# Design review: a minibinder for a SnoaL-like domain-containing protein

The target is a SnoaL-like domain-containing protein from Pseudomonadota.

Target sequence: MSDAVTDYDHLLRSNLNRVFNERDPAKREAAIAELFVETPVMFEPTDIVQGRDAISQVAGQLLQKFGADFAFVPIATAVGHHGLARLAWQAGPRGGPVAVTGADVAEIVDGRIARLWVLLDPPT

Starting binder sequence: VERRDFTKDERFALIMFILIAARFGREYRRYGPGARSPSVYRWYERVARNILAEIAAAARRRAARRR

All structures here are computed, and every statement about binding is inferred from them rather than measured.

## Helix 1 along the target's Glu44–Ile48 stretch

The first candidate puts Lys8→Tyr/Arg11→Tyr into the starting binder, and predicted affinity decreases. In the starting design, Lys8 lies against target Asp47 and hydrogen-bonds to the backbone of target Ile48, while Arg11 forms a salt bridge with the same aspartate. With two tyrosines, the binder has no reliable placement on the target. Losing the charge pair is a plausible cause, though the two mutations cannot be separated. The starting design remains the current lead.

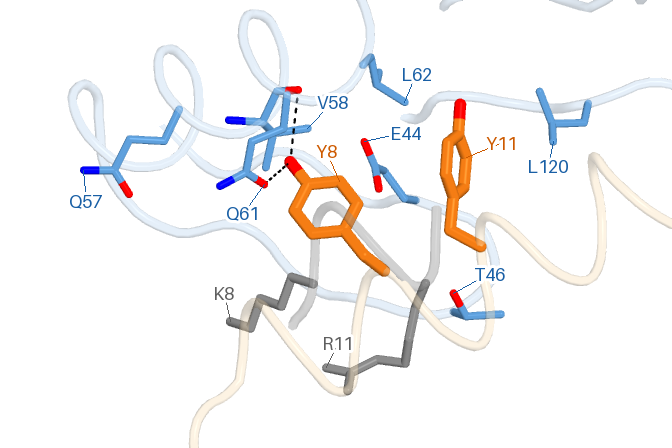
Lys8→Tyr/Arg11→Tyr near target Glu44, Thr46, Val58 and Gln61, with old side chains in gray, new ones in orange and target residues in blue. Dashes in these pictures mark polar contacts in a single prediction; some don't hold up in repeat predictions, and the text doesn't count them.

Phe12→His/Arg36→Ile is expected to hurt binding. The binder's Phe12 nestles among target Glu44, Pro45, Leu62, Val118 and Leu120, and Arg36, in the loop between the helices, rests on target Pro97. The candidate's position is too uncertain to read new contacts. A polar histidine probably suits the largely hydrophobic pocket poorly, but the loop mutation may contribute.

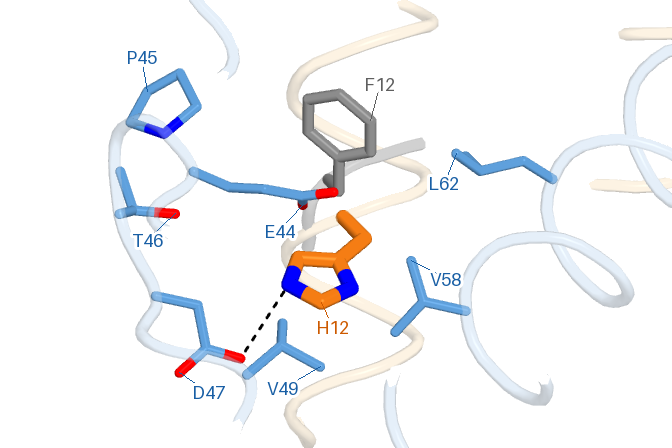
Phe12→His among target Glu44, Pro45, Val58 and Leu62.

## Helix 2 beside target Lys65 and Phe66

With Trp43→Arg alone, predicted affinity decreases. The tryptophan hydrogen-bonds to the backbone of target Phe66 and lays its rings against target Phe70, Pro93 and Ala99. Arginine can also donate hydrogen bonds, but it is charged and lacks that broad nonpolar face, which may be why no well-defined complex emerges.

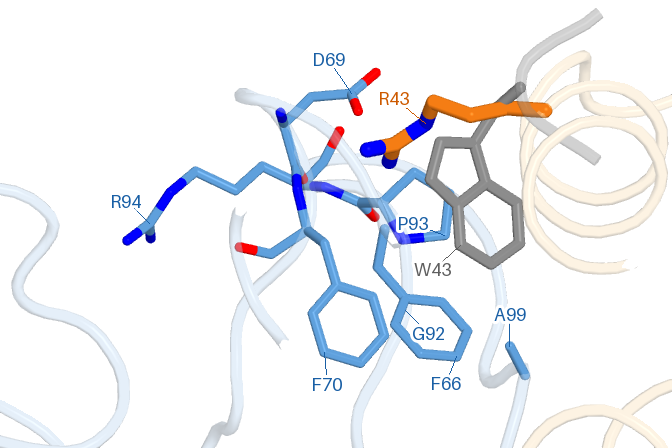
Trp43→Arg, overlaid on the earlier design's pose, with target Phe66, Phe70, Pro93 and Ala99.

The charge reversal Glu54→Lys lowers predicted affinity. In the current lead, Glu54 lies against target Lys65 and forms a salt bridge with it. The candidate cannot be placed with confidence, and a reasonable inference is that the new lysine repels the target's lysine.

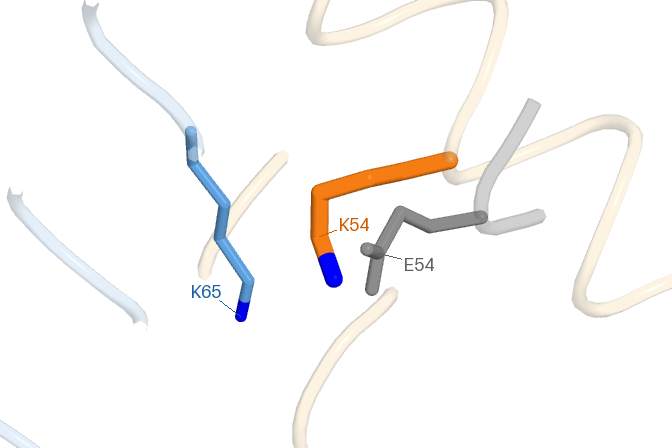
Glu54→Lys with target Lys65.

## The nonpolar face of helix 1

Arg3→Asn/Phe12→Tyr is predicted to weaken binding. Arg3 normally hydrogen-bonds to the backbone of target Thr46 and pairs with target Asp47, and a short, neutral asparagine cannot supply that salt bridge. Tyrosine, meanwhile, would bring a hydroxyl into the pocket lined by target Leu62, Val118 and Leu120. Either change could account for the lack of a dependable bound model.

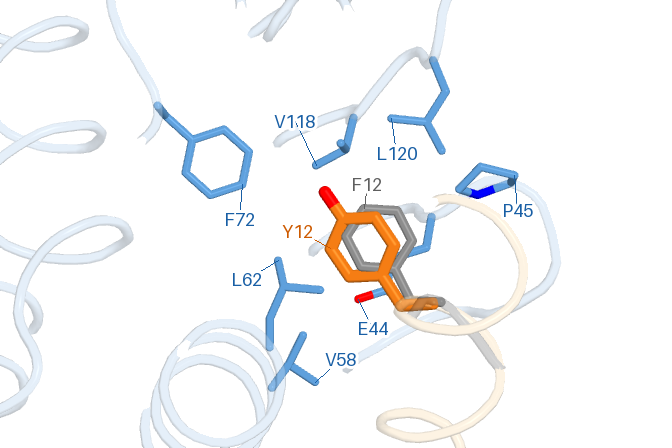
Phe12→Tyr with target Glu44, Pro45, Leu62, Val118 and Leu120.

For Glu10→Arg/Ile20→Asn, predicted affinity decreases. Glu10 only grazes target Lys65, whereas Ile20 sits on a hydrophobic patch made by target Phe66, Ala99 and Val100. A polar amide on that patch looks like the greater liability, but the mutations come together and the new arrangement is uncertain.

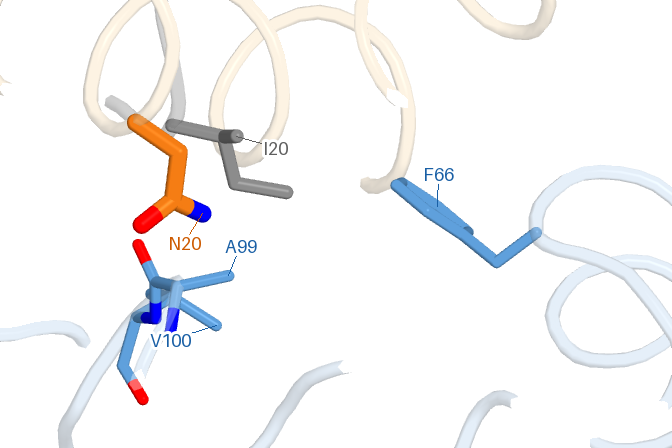
Ile20→Asn, overlaid on the earlier design's pose, with target Phe66, Ala99 and Val100.

The next candidate, Met16→Phe/Ile20→Leu, is expected to hurt. Met16 reaches among target Leu62, Phe66, Phe70, Phe72 and Leu120, one helical turn from Ile20. Both replacements are hydrophobic, yet the model settles on no clear binding mode. Shape may therefore matter here: a rigid ring might not fit where flexible methionine does, or leucine might branch in an awkward place. None of the mutations so far is carried forward.

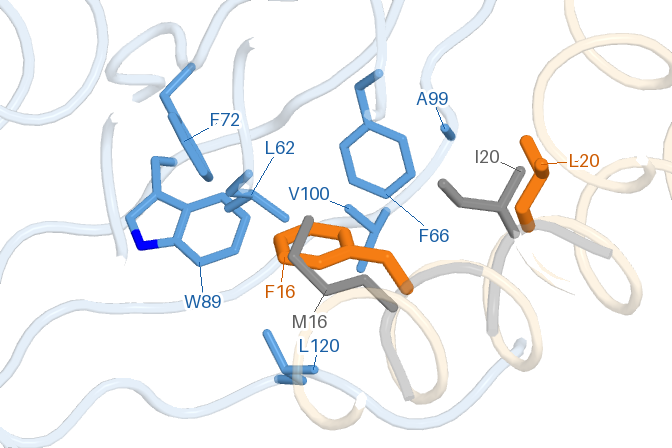
Met16→Phe/Ile20→Leu with target Leu62, Phe66, Phe72, Val100 and Leu120.

## Helix 1 between target Asp47 and Gln61

Lys8→Ile brings a large increase in predicted affinity and gives a new current lead. Isoleucine keeps the contact with target Asp47 but gives up lysine's hydrogen bond to the backbone of target Ile48. Elsewhere, Arg11 gains contact with target Thr46, and Arg23 gains a hydrogen bond to the backbone of target Ala99. A compact nonpolar side chain may let the whole helix seat better, since the contacts at position 8 alone do not explain so large a gain.

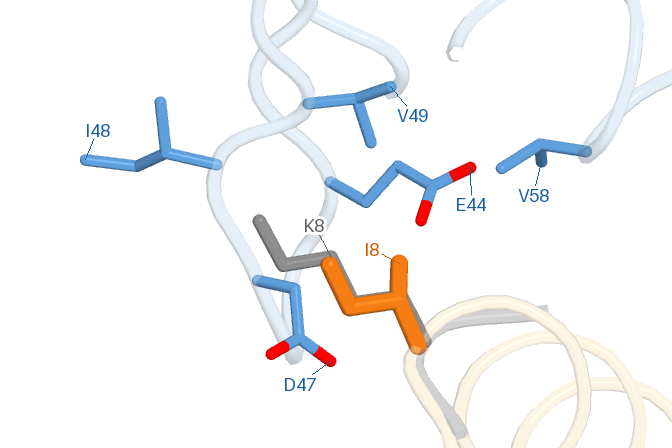
Lys8→Ile beside target Asp47, Ile48, Val49 and Val58.

Adding Asp9→Thr/Ile15→Arg is expected to help, and both mutations join the current lead. Where Asp9 simply rests on target Gln61, threonine hydrogen-bonds to it and also touches target Leu62 and Lys65. Arg15 keeps isoleucine's contacts with target Thr46 and Leu120, presumably through its long aliphatic stem. Binder Ala13 shifts from target Lys65 to Phe66, Val40 picks up target Pro93, and Ala22 leaves target Pro123. The threonine's new interactions offer an explanation, but its share of the gain is not isolated.

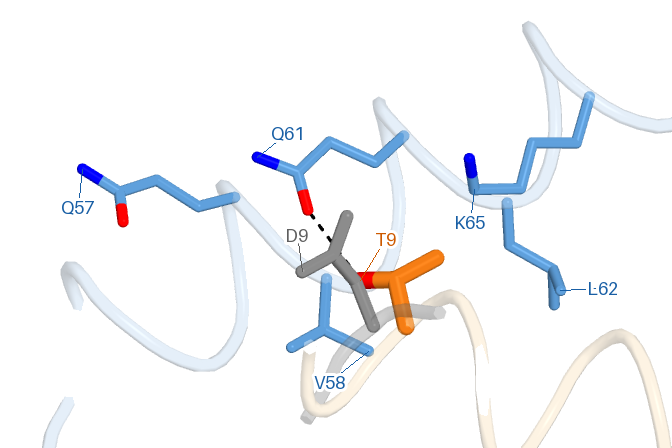
Asp9→Thr facing target Val58, Gln61, Leu62 and Lys65.

## The connecting loop at target Pro97

Arg36→Met leaves predicted affinity about the same and is not kept. In the current lead, Arg36 rests on target Pro97 and hydrogen-bonds to the backbone of target Pro97 and Val98. Methionine retains only the packing on the proline, while Met16 gains contact with target Phe70. The loop's hydrogen bonds seem to add little, perhaps because water can replace them.

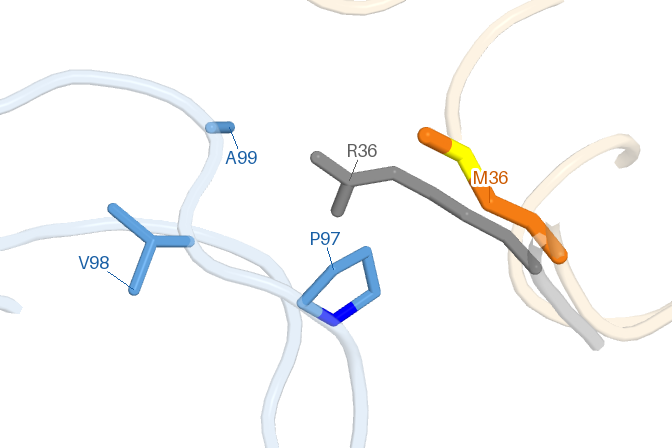
Arg36→Met beside target Pro97, Val98 and Ala99.

Arg36→Tyr/Val47→Thr makes no appreciable difference to predicted affinity, so the current lead stands. Tyrosine lies on target Pro97 without arginine's hydrogen bonds, and threonine, close to valine in shape, stays against target Phe66. Met16 again picks up target Phe70, while Val40 loses target Pro93. Both mutated positions keep their packing partners, which fits the even result.

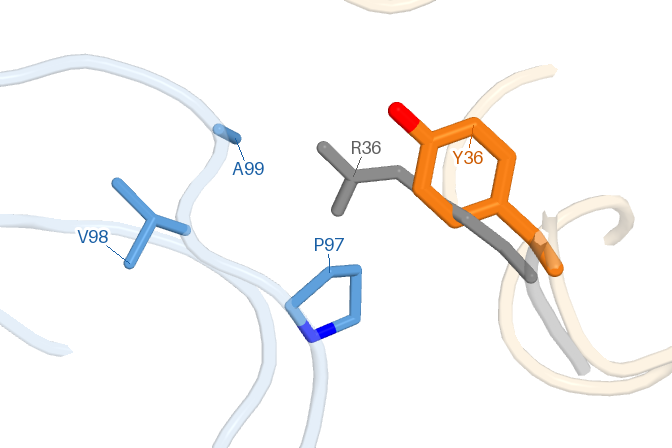
Arg36→Tyr beside target Pro97, Val98 and Ala99.

## The hydrophobic center and its charged rim

With Leu19→Glu/Ile20→Val, predicted affinity decreases sharply. Leu19 fits against target Val100, Leu120 and Pro123, whereas glutamate only skims that area. The shorter Val20 still meets target Ala99 and Val100 but no longer reaches Phe66. Phe12 also loses target Val118 and Ala13 loses target Phe66, although Met16 gains target Phe70. Added charge and reduced bulk probably loosen the nonpolar center, in unknown proportions.

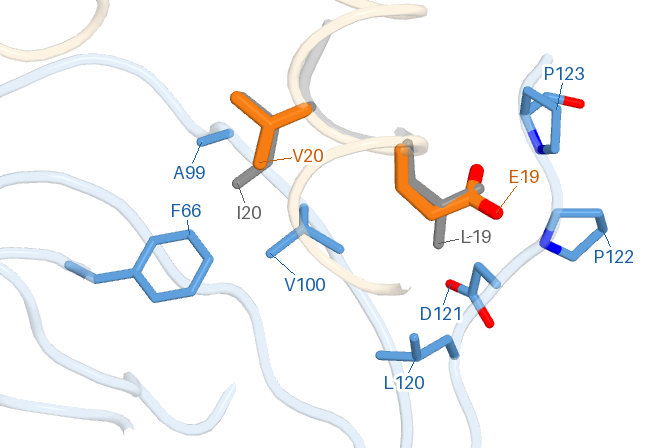
Leu19→Glu/Ile20→Val with target Phe66, Ala99, Val100, Leu120 and Pro123.

Arg11→Val is expected to hurt badly. The arginine lies along target Thr46 and forms a salt bridge with target Asp47, and without it the model finds no trustworthy placement. Valine has neither the reach nor the charge for this job, and it is less favorable in a helix. As a single mutation, it points directly to the importance of Arg11.

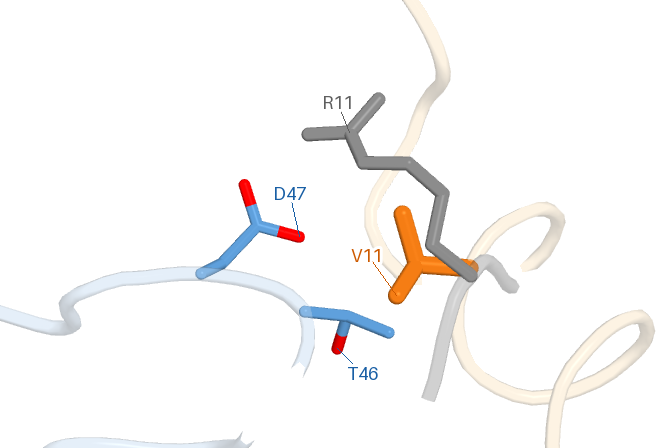
Arg11→Val, overlaid on the earlier design's pose, with target Thr46 and Asp47.

Glu54→Ala increases predicted affinity and is carried into the current lead. Alanine gives up the salt bridge with target Lys65 and hardly reaches that residue, which now touches binder Ala13 instead of Thr9. The contacts do not clearly explain the gain, though alanine's preference for helices may play a part. The result suggests that the earlier lysine at position 54 suffers from its positive charge rather than from the missing salt bridge.

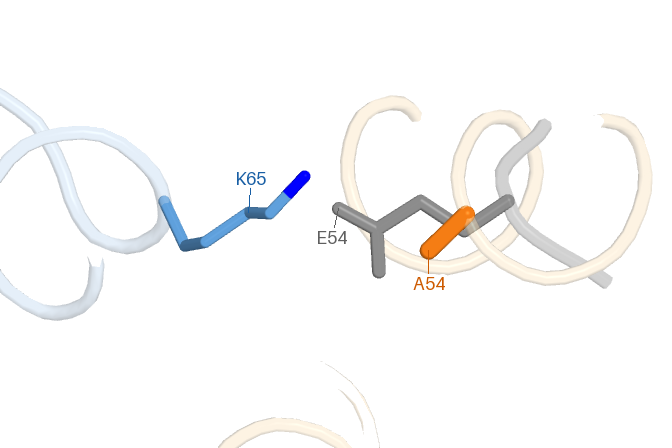
Glu54→Ala with target Lys65.

Phe12→Arg/Leu19→Pro produces a steep fall in predicted affinity. The original side chains both touch target Leu120, and between them cover a surface running from target Pro45 to Pro123. The candidate yields no credible complex. Arginine would put a charge into the Phe12 pocket and proline would interrupt the backbone hydrogen bonds of helix 1, so either could be responsible.

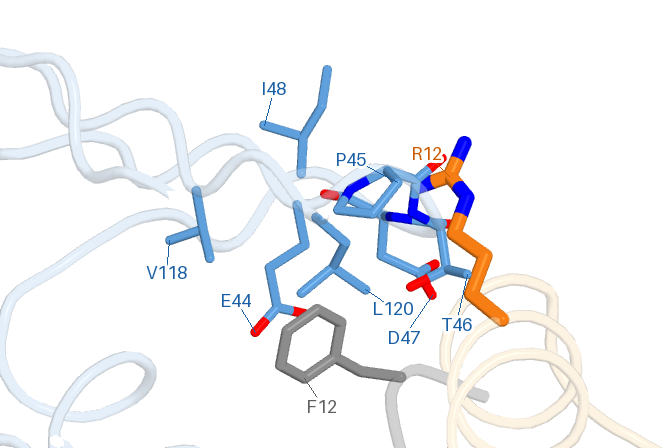
Phe12→Arg, overlaid on the earlier design's pose, with target Glu44, Pro45, Val118 and Leu120.

Arg36→Tyr/Arg46→Glu is expected to help, and this candidate becomes the current lead. Tyr36 keeps the contact with target Pro97 and drops a hydrogen bond to the backbone of target Val98. Glu46 loses arginine's salt bridge with target Asp69 and merely brushes target Gly67, while Asn50 gains packing against target Lys65. These contacts leave the improvement largely unexplained. Tyr36 makes no net difference when paired with Thr47, which hints at a role for Glu46, but neither mutation is tested alone.

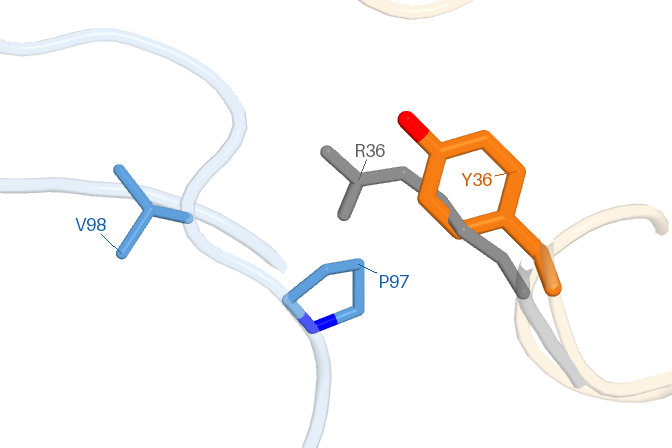
Arg36→Tyr next to target Pro97 and Val98.

## The target's Leu62 pocket and Phe66 surface

Predicted affinity decreases greatly with Phe12→Tyr/Val47→Asp. In the current lead, Phe12 fills the pocket at target Leu62, Val118 and Leu120, and Val47 rests on target Phe66. The candidate brings a hydroxyl to one nonpolar site and a charge to the other, and its bound geometry is unresolved. Both candidates containing Tyr12 fare worse, but each carries a second mutation, so the case against tyrosine is circumstantial.

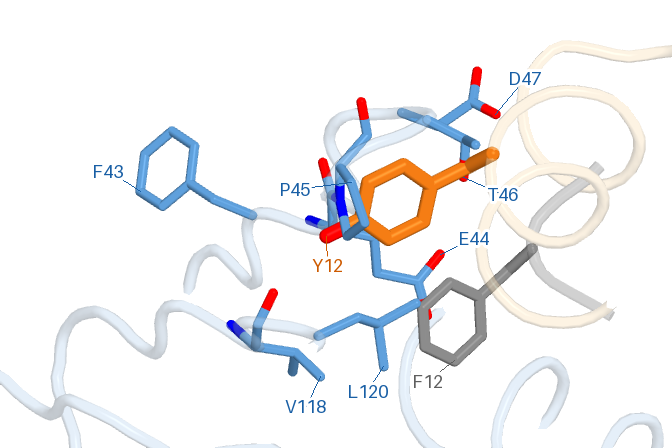
Phe12→Tyr, overlaid on the earlier design's pose, with target Glu44, Pro45, Val118 and Leu120.

Phe12→Leu has essentially no effect on predicted affinity, and the current lead keeps phenylalanine. Leucine holds on to target Glu44, Pro45 and Leu62 but falls short of Val118 and Leu120. Arg15 also loses target Leu120, and Met16 loses target Phe70. The pocket apparently accepts a smaller hydrophobic side chain, so nonpolar character may matter more here than an aromatic ring.

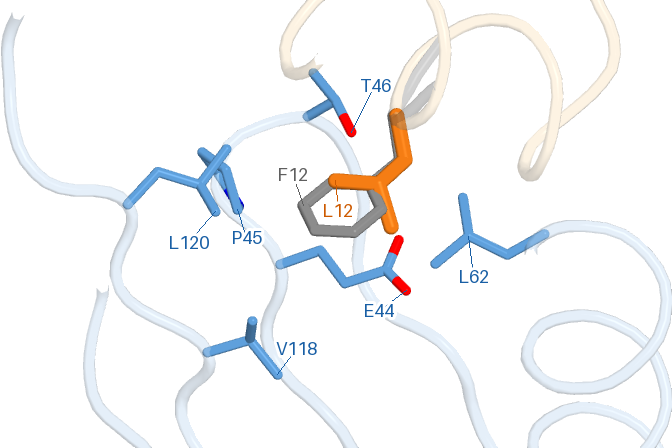
Phe12→Leu among target Glu44, Pro45, Leu62, Val118 and Leu120.

Val47→Phe is expected to hurt and is not adopted. Valine touches only target Phe66, while the ring reaches target Lys65 as well. Thr9 gains contact with target Lys65 and Arg26 with target Thr124, but Ala13 loses both target Lys65 and Phe66, and Arg15 loses target Leu120. The extra bulk on helix 2 may nudge helix 1 out of its preferred seat.

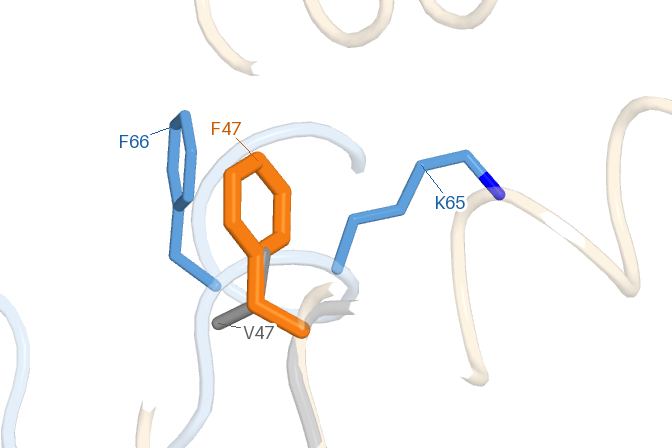
Val47→Phe against target Lys65 and Phe66.

## The whole interface

The best design of the series carries Lys8→Ile/Asp9→Thr/Ile15→Arg/Arg36→Tyr/Arg46→Glu/Glu54→Ala. Its predicted affinity is far higher than that of the starting binder, and its interface is modelled with confidence.

Best design: VERRDFTITERFALRMFILIAARFGREYRRYGPGAYSPSVYRWYEEVARNILAAIAAAARRRAARRR

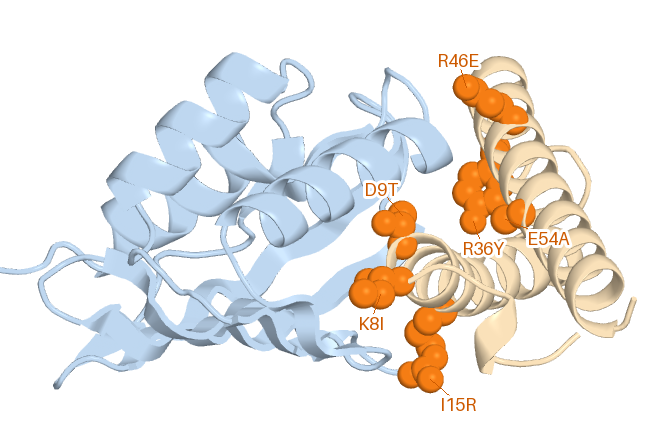
The whole final complex, with the target in pale blue, the binder in pale orange and the side chains that differ from the start as orange spheres.

The predictions favor a hydrophobic stripe on helix 1, formed by Phe12, Met16, Leu19 and Ile20, laid across target Leu62, Phe66, Val100 and Leu120. Position 12 accepts phenylalanine or leucine. Every candidate that puts a polar or charged residue into the stripe fares worse, as does the Phe16 and Leu20 combination, although all of this evidence comes from paired mutations. On helix 2, the models favor tryptophan at 43, with its packing and backbone hydrogen bond, and a valine-sized residue at 47.

Around that center, the favored side chains are arginine at 11 to pair with target Asp47, isoleucine at 8, and threonine at 9 together with arginine at 15. Salt bridges differ in predicted value: replacing Arg11 is very costly, whereas the best design does without those to target Lys65 and Asp69. Alanine is preferred at 54. Position 36 can meet target Pro97 with arginine, methionine or tyrosine, and does best as Tyr36 alongside Glu46.

The predictions argue against polarity in the hydrophobic stripe, proline within helix 1, loss of Arg11 or Trp43, a bulky ring at 47, and a positive charge at 54 facing target Lys65.